Q: What surface of the target does the binder cover?

A: The target is a DUF2591 domain-containing protein from Burkholderia, and the binder, a 91-residue minibinder, lies across a patch made mostly of strands and loops. All structures and outcomes here are computed predictions, with none measured by experiment.

Q: The target sequence is: MKVSELEGVQLDYWTARADGCAAKIMQPGERLNGVLLDKPTCVALTHGYTDWWQPFHVYWGSAGPIIEREKISITIADYGKAWGACMPKAGGMPLSIGPTPLIAAMRAFVASKLGEEVPTP

The starting binder is: MSEELKEALRELRDHHQFMEPREAHRLIRRIARLAREELGKEEGARIRAALYYLAMKNGAAIPVDPDVDPEDSYSVEEAKEVLRRLARELR

Each variant is compared with the incumbent, the best design so far. One changes binder Pro21 to Val in helix 2, Tyr53 to Met and Ala55 to Phe in helix 3, and loop residue Ile62 to Arg. Tyr53 packs on target Val35, Ile62 grazes target Asn33, Asp51 and Trp52, and the others lack steady contacts. What happens?

A: It ranks far worse, with no reliable pose. Losing the tyrosine ring may contribute, but the mutations cannot be separated.

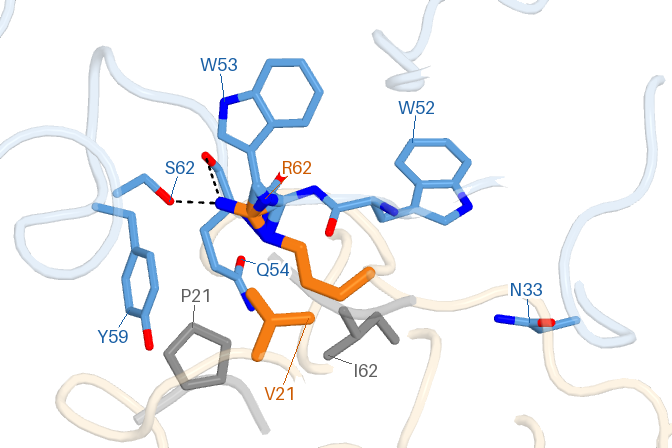
Ile62 to Arg and Pro21 to Val near target Asn33, Trp52 and Tyr59, with old side chains gray, new ones orange and target residues blue. Throughout, dashed lines are the polar contacts of just the one model drawn; the text counts only contacts that most of the models share.

Q: Binder Ser73, in a loop, rests against target Arg31. What about Ser73 to Thr?

A: Predicted binding is reduced. Threonine hydrogen-bonds to target Arg31 and also reaches Leu36, so the contacts do not explain the loss.

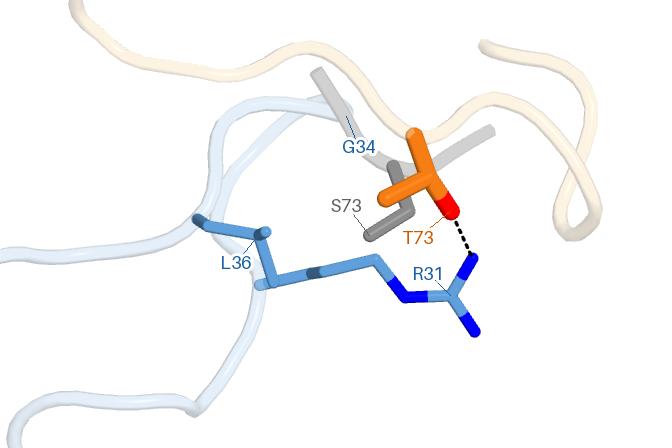
Ser73 to Thr beside target Arg31 and Leu36.

Q: Loop residue Pro63 has a backbone hydrogen bond to target Asn33. How does Pro63 to Gln fare?

A: Predicted binding is essentially unchanged, and the incumbent stays. Glutamine keeps that bond and adds packing on target Thr50 and Trp52, suggesting the proline ring is dispensable.

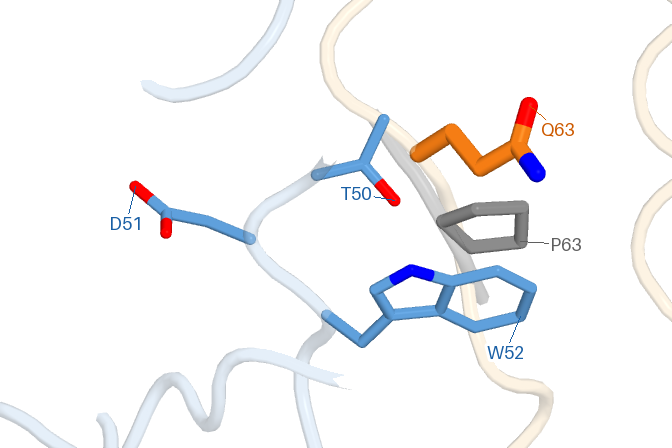
Pro63 to Gln beside target Thr50 and Trp52.

Q: Consider Pro21 to Glu, Ala49 to Leu, Tyr52 to Ile and Ser73 to Gly. In helix 3, Ala49 skims target residues 33 to 35 and Tyr52 packs on target Asn33. Ser73 meets target Arg31, and Pro21 has no steady partner.

A: The predicted loss is large, and the complex is too uncertain to assign blame. Leucine might crowd the interface where alanine fits.

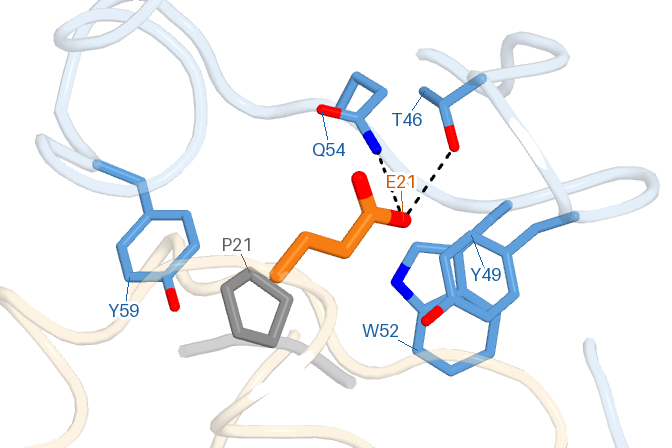
Pro21 to Glu near target Trp52, Gln54 and Tyr59.

Q: Met56, in helix 3, packs on target Leu37. What does Met56 to Gly do?

A: It ranks worse. Glycine only brushes target Trp53. Removing the side chain probably sacrifices hydrophobic packing and may also loosen the helix.

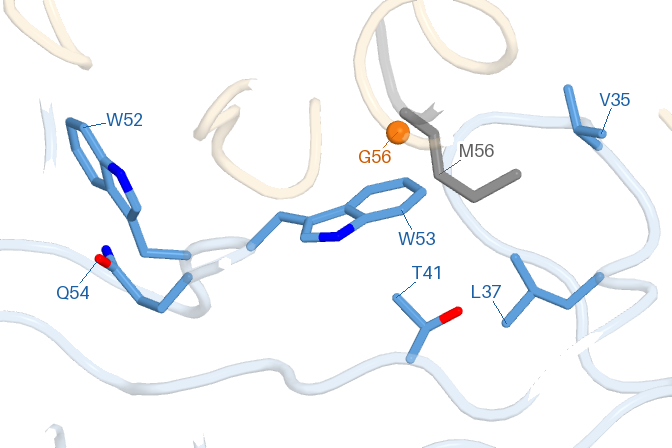
Met56 to Gly near target Val35, Leu37 and Trp53.

Q: Take Ala60 to Ile, Ile62 to Leu, Ser73 to Thr and Tyr74 to Ala, all in loops. Ala60 grazes target Pro55 and Tyr59, Ile62 and Ser73 sit as before, and Tyr74 pairs its backbone with target Gly34 and Leu36.

A: This is a poorer predicted binder, without a dependable pose. Thr73 is unfavorable alone, but the others' share is unknown.

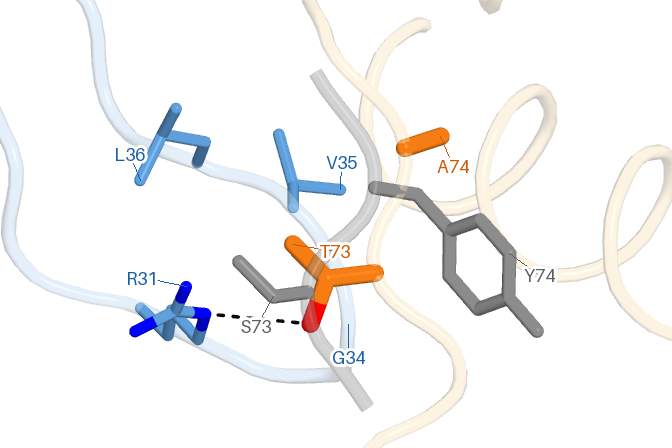
Tyr74 to Ala and Ser73 to Thr beside target Arg31, Gly34 and Leu36.

Q: What about Ala49 to Met with the loop mutations Ala61 to Leu, Asp65 to Glu and Glu71 to Pro? Asp65 has a backbone hydrogen bond to target Asn33. The rest touch lightly: Ala49 around target Gly34, Ala61 around target Tyr59, and Glu71 at target Arg31.

A: The predicted effect is strongly negative, and no clear pose emerges. Enlarging the alanines could cause crowding, though neither mutation is isolated.

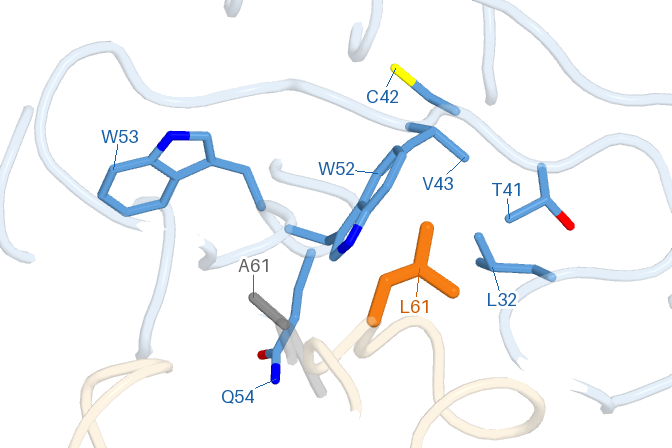
Ala61 to Leu near target Trp52, Trp53 and Gln54.

Q: Another variant combines Arg48 to Gln, Ala60 to Arg, Ile62 to Gly and Pro63 to Ile. Arg48, in helix 3, has no steady contact, Ala60 and Ile62 only graze the target, and Pro63 bonds to target Asn33.

A: It ranks far better and becomes the incumbent. Gly62 pairs backbone to backbone with target Trp53, while Arg60 gains a backbone hydrogen bond to that residue and packs on target Tyr59. Ile63 keeps the bond to target Asn33 and packs on Thr50 and Trp52. Gln48 still has no steady partner.

Elsewhere, binder Arg22, Ala55 and Met56 gain packing on target Trp52, Trp53 and Val35, respectively. The loop seems to settle against the target's strand, though no single mutation can take the credit.

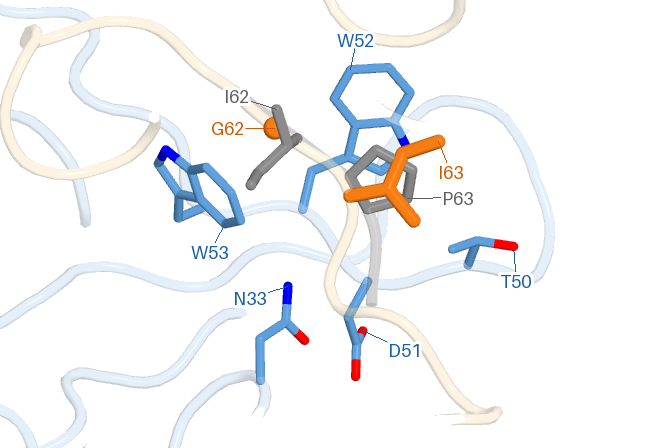
Pro63 to Ile and Ile62 to Gly beside target Asn33, Trp52 and Trp53.

Q: From this incumbent, what about Arg60 to Leu, Gly62 to Ile, Ile63 to Pro and Ser73 to Thr? The first three hold the contacts just described, and Ser73 still meets target Arg31.

A: A large predicted loss follows. Ile62 retains the pairing with target Trp53, but position 60 loses its bond there, binder Ala55 loses its packing, and Pro63 no longer packs on target Thr50. A looser loop is plausible, though Thr73 may also contribute.

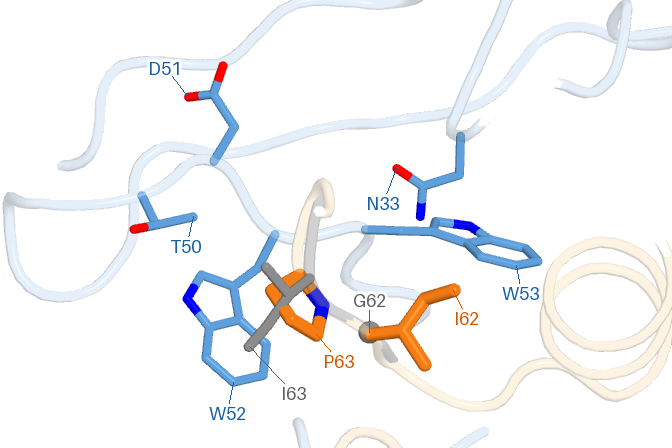
Ile63 to Pro and Gly62 to Ile beside target Thr50, Trp52 and Trp53.

Q: Suppose Ala49 to Thr, Ala55 to Pro, Ile63 to Gln and Glu71 to Lys come together. Ala55 packs on target Trp53, Ile63 contacts target Asn33, Thr50 and Trp52, and the other two make only glancing contact.

A: The variant ranks far worse and has no trustworthy pose. Proline could disrupt helix 3, but that is one suspect among several.

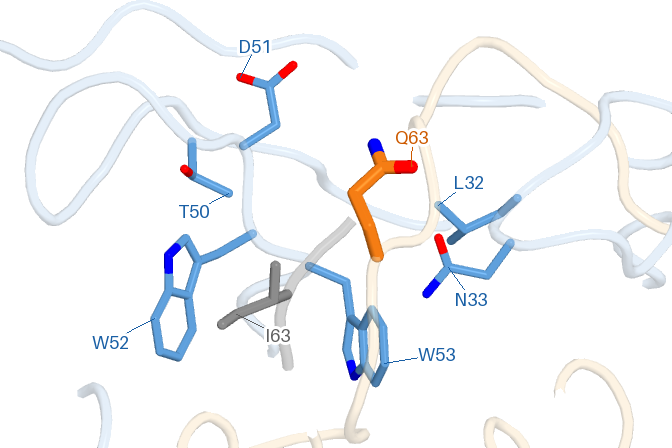
Ile63 to Gln near target Thr50 and Trp52, with the variant laid onto the earlier design's pose.

Q: How does Ser73 to Thr, against target Arg31, fare alone in this incumbent?

A: Predicted binding is sharply reduced. Threonine again bonds to target Arg31 and reaches Leu36, but binder Ala55, Met56 and Ile63 lose packing on target Trp53, Val35 and Thr50, respectively. The extra methyl group may shift how the binder sits.

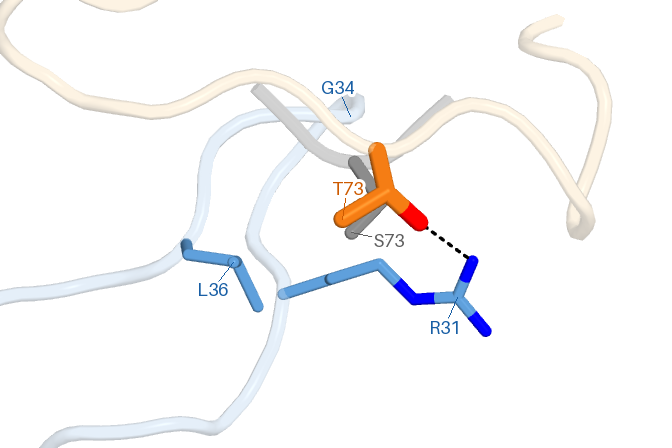
Ser73 to Thr beside target Arg31, Gly34 and Leu36.

Q: Consider Met56 to Ala, Ala61 to Ser, Ile63 to Leu and Val68 to Leu. Met56 now packs on target Leu32, Val35 and Trp53, Ala61 on target Tyr59, Ile63 on target Thr50 and Trp52, and loop residue Val68 on target Asn33.

A: This is a much poorer predicted binder, with its placement unresolved. Shortening Met56 may leave a hydrophobic gap, consistent with the glycine result, though it is not isolated here.

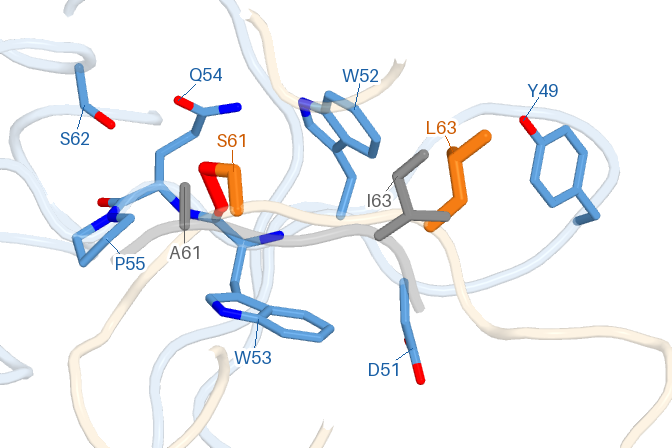
Ala61 to Ser and Ile63 to Leu near target Trp52, Trp53 and Gln54.

Q: Binder Tyr52 lies against target Asn33. What comes of Tyr52 to His?

A: The predicted effect is negative. Histidine keeps the packing and adds a hydrogen bond to that asparagine, so a smaller, more polar ring may simply suit the site less.

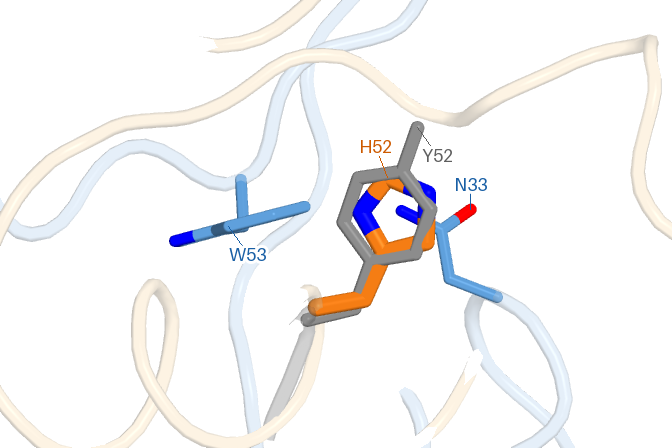
Tyr52 to His beside target Asn33 and Trp53.

Q: Gly62 pairs with the backbone of target Trp53. What about Gly62 to Ala?

A: It ranks far worse. Alanine merely brushes target Trp52, and the pairing disappears, along with the contacts of binder Arg60 and Ala55 to target Trp53. Glycine probably allows a close approach or backbone shape that side chains make less favorable.

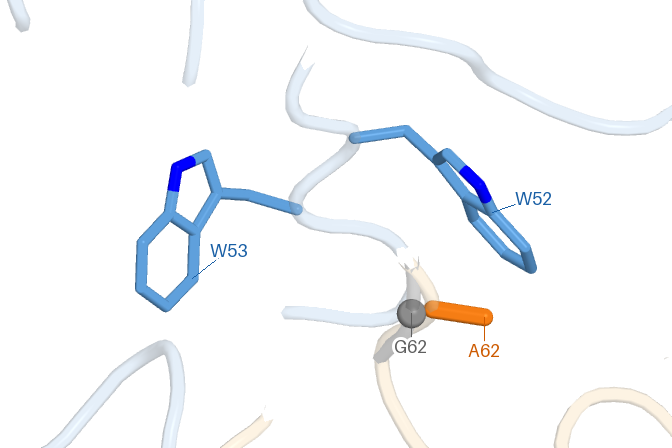
Gly62 to Ala beside target Trp52 and Trp53.

Q: Binder Tyr53 packs on target Val35. How does Tyr53 to Leu compare?

A: The predicted loss is large. Leucine still meets that valine, so the contacts leave this unexplained. The broad ring may cover it better or support the binder's fold.

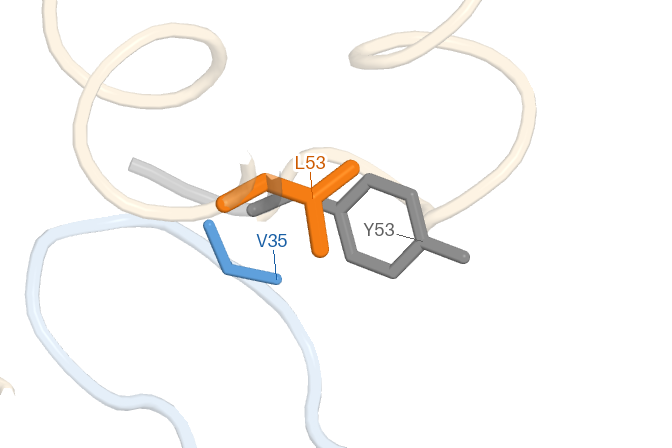
Tyr53 to Leu beside target Val35.

Q: Take Glu3 to Pro, Gly62 to Val, Ser73 to Thr and Ser75 to Thr. Glu3, in helix 1, has no steady contact, Gly62 pairs with target Trp53, Ser73 meets target Arg31, and loop residue Ser75 grazes target Leu36.

A: Predicted binding is greatly reduced. Val62 loses the pairing, binder Arg60 and Ala55 lose their hold on target Trp53, and binder Pro21 leaves target Trp52. This resembles the Ala62 result, although Thr73 is also a likely contributor.

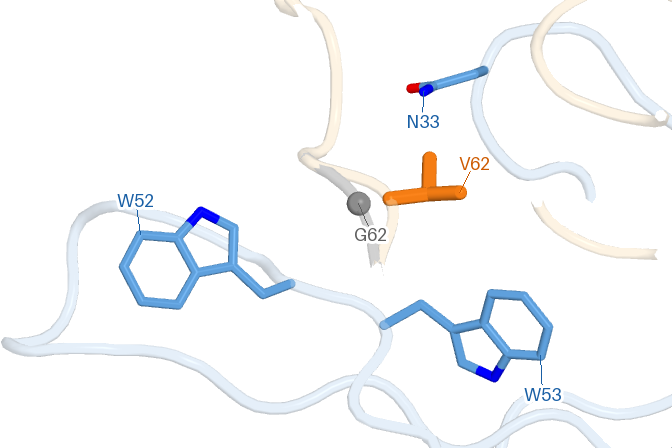
Gly62 to Val near target Asn33, Trp52 and Trp53.

Q: Ala79, in helix 4, has no steady target contact. What does Ala79 to Leu do?

A: It brings a predicted gain and is carried forward. Leucine reaches target Val35, probably extending the hydrophobic cover that binder Tyr53 and Met56 provide. Binder Tyr52 also gains packing on target Trp53, while Ala55 loses it.

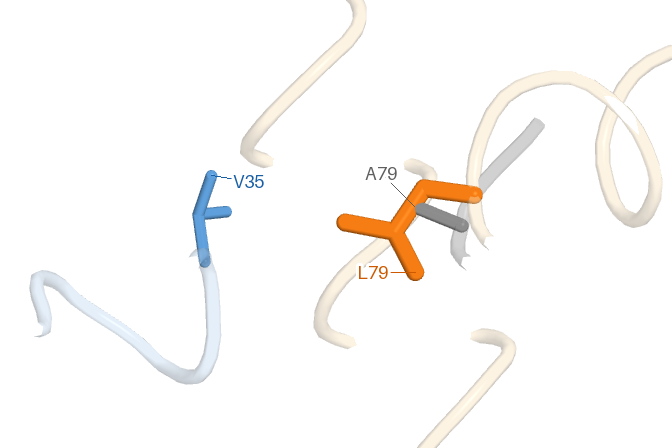
Ala79 to Leu beside target Val35.

Q: With binder Tyr52 now on target Asn33 and Trp53, what about Tyr52 to Phe?

A: It ranks about the same, so tyrosine stays. Phenylalanine keeps the packing on target Asn33 but not Trp53, suggesting the ring matters more than the hydroxyl.

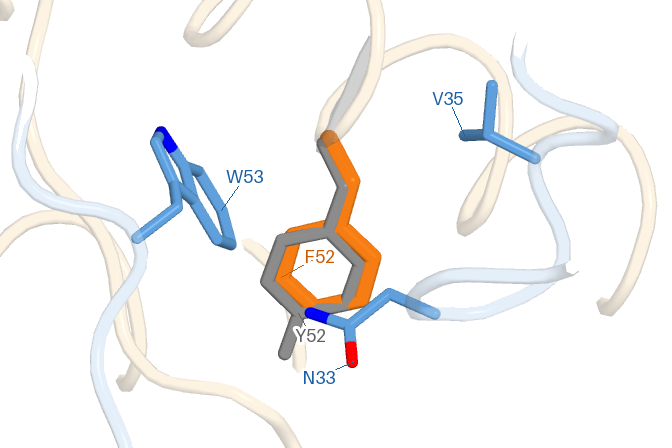
Tyr52 to Phe near target Asn33, Val35 and Trp53.

Q: Which design is best overall?

A: The one carrying Arg48 to Gln, Ala60 to Arg, Ile62 to Gly, Pro63 to Ile and Ala79 to Leu. It ranks far better than the start, with a confidently predicted interface.

Its sequence is: MSEELKEALRELRDHHQFMEPREAHRLIRRIARLAREELGKEEGARIQAALYYLAMKNGRAGIVDPDVDPEDSYSVEELKEVLRRLARELR

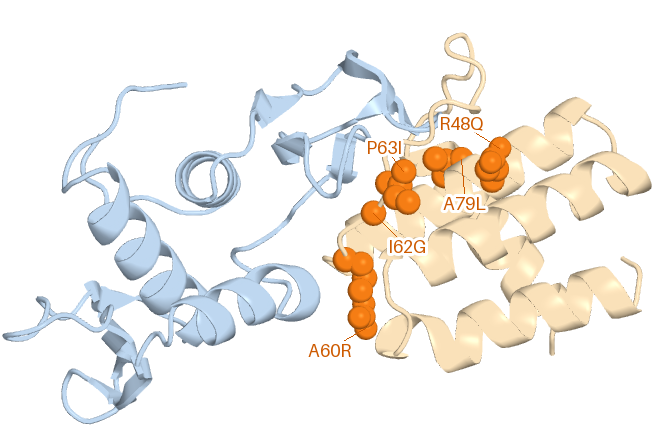
The final complex, with the target pale blue, the binder pale orange and side chains that differ from the start as orange spheres.

Q: What does this target want from a binder?

A: The predictions favor a loop lying closely along target Asp51 to Trp53, with backbone pairing from binder Gly62 and Val64. Glycine is the clear preference at 62, while neighboring Arg60 and Ile63 are supported only as part of a group. Binder Tyr74 supplies further backbone pairing with target Gly34 and Leu36.

Around target Val35, they favor substantial hydrophobic side chains: binder Tyr53, Met56 and Leu79. Binder position 52 suits tyrosine or phenylalanine against target Asn33, and position 73 suits serine against target Arg31.

They disfavor a side chain at binder position 62, threonine at 73, leucine at 53 and stripping back Met56. An extra hydrogen bond is not enough to justify a mutation, since His52 and Thr73 each add one and still rank worse.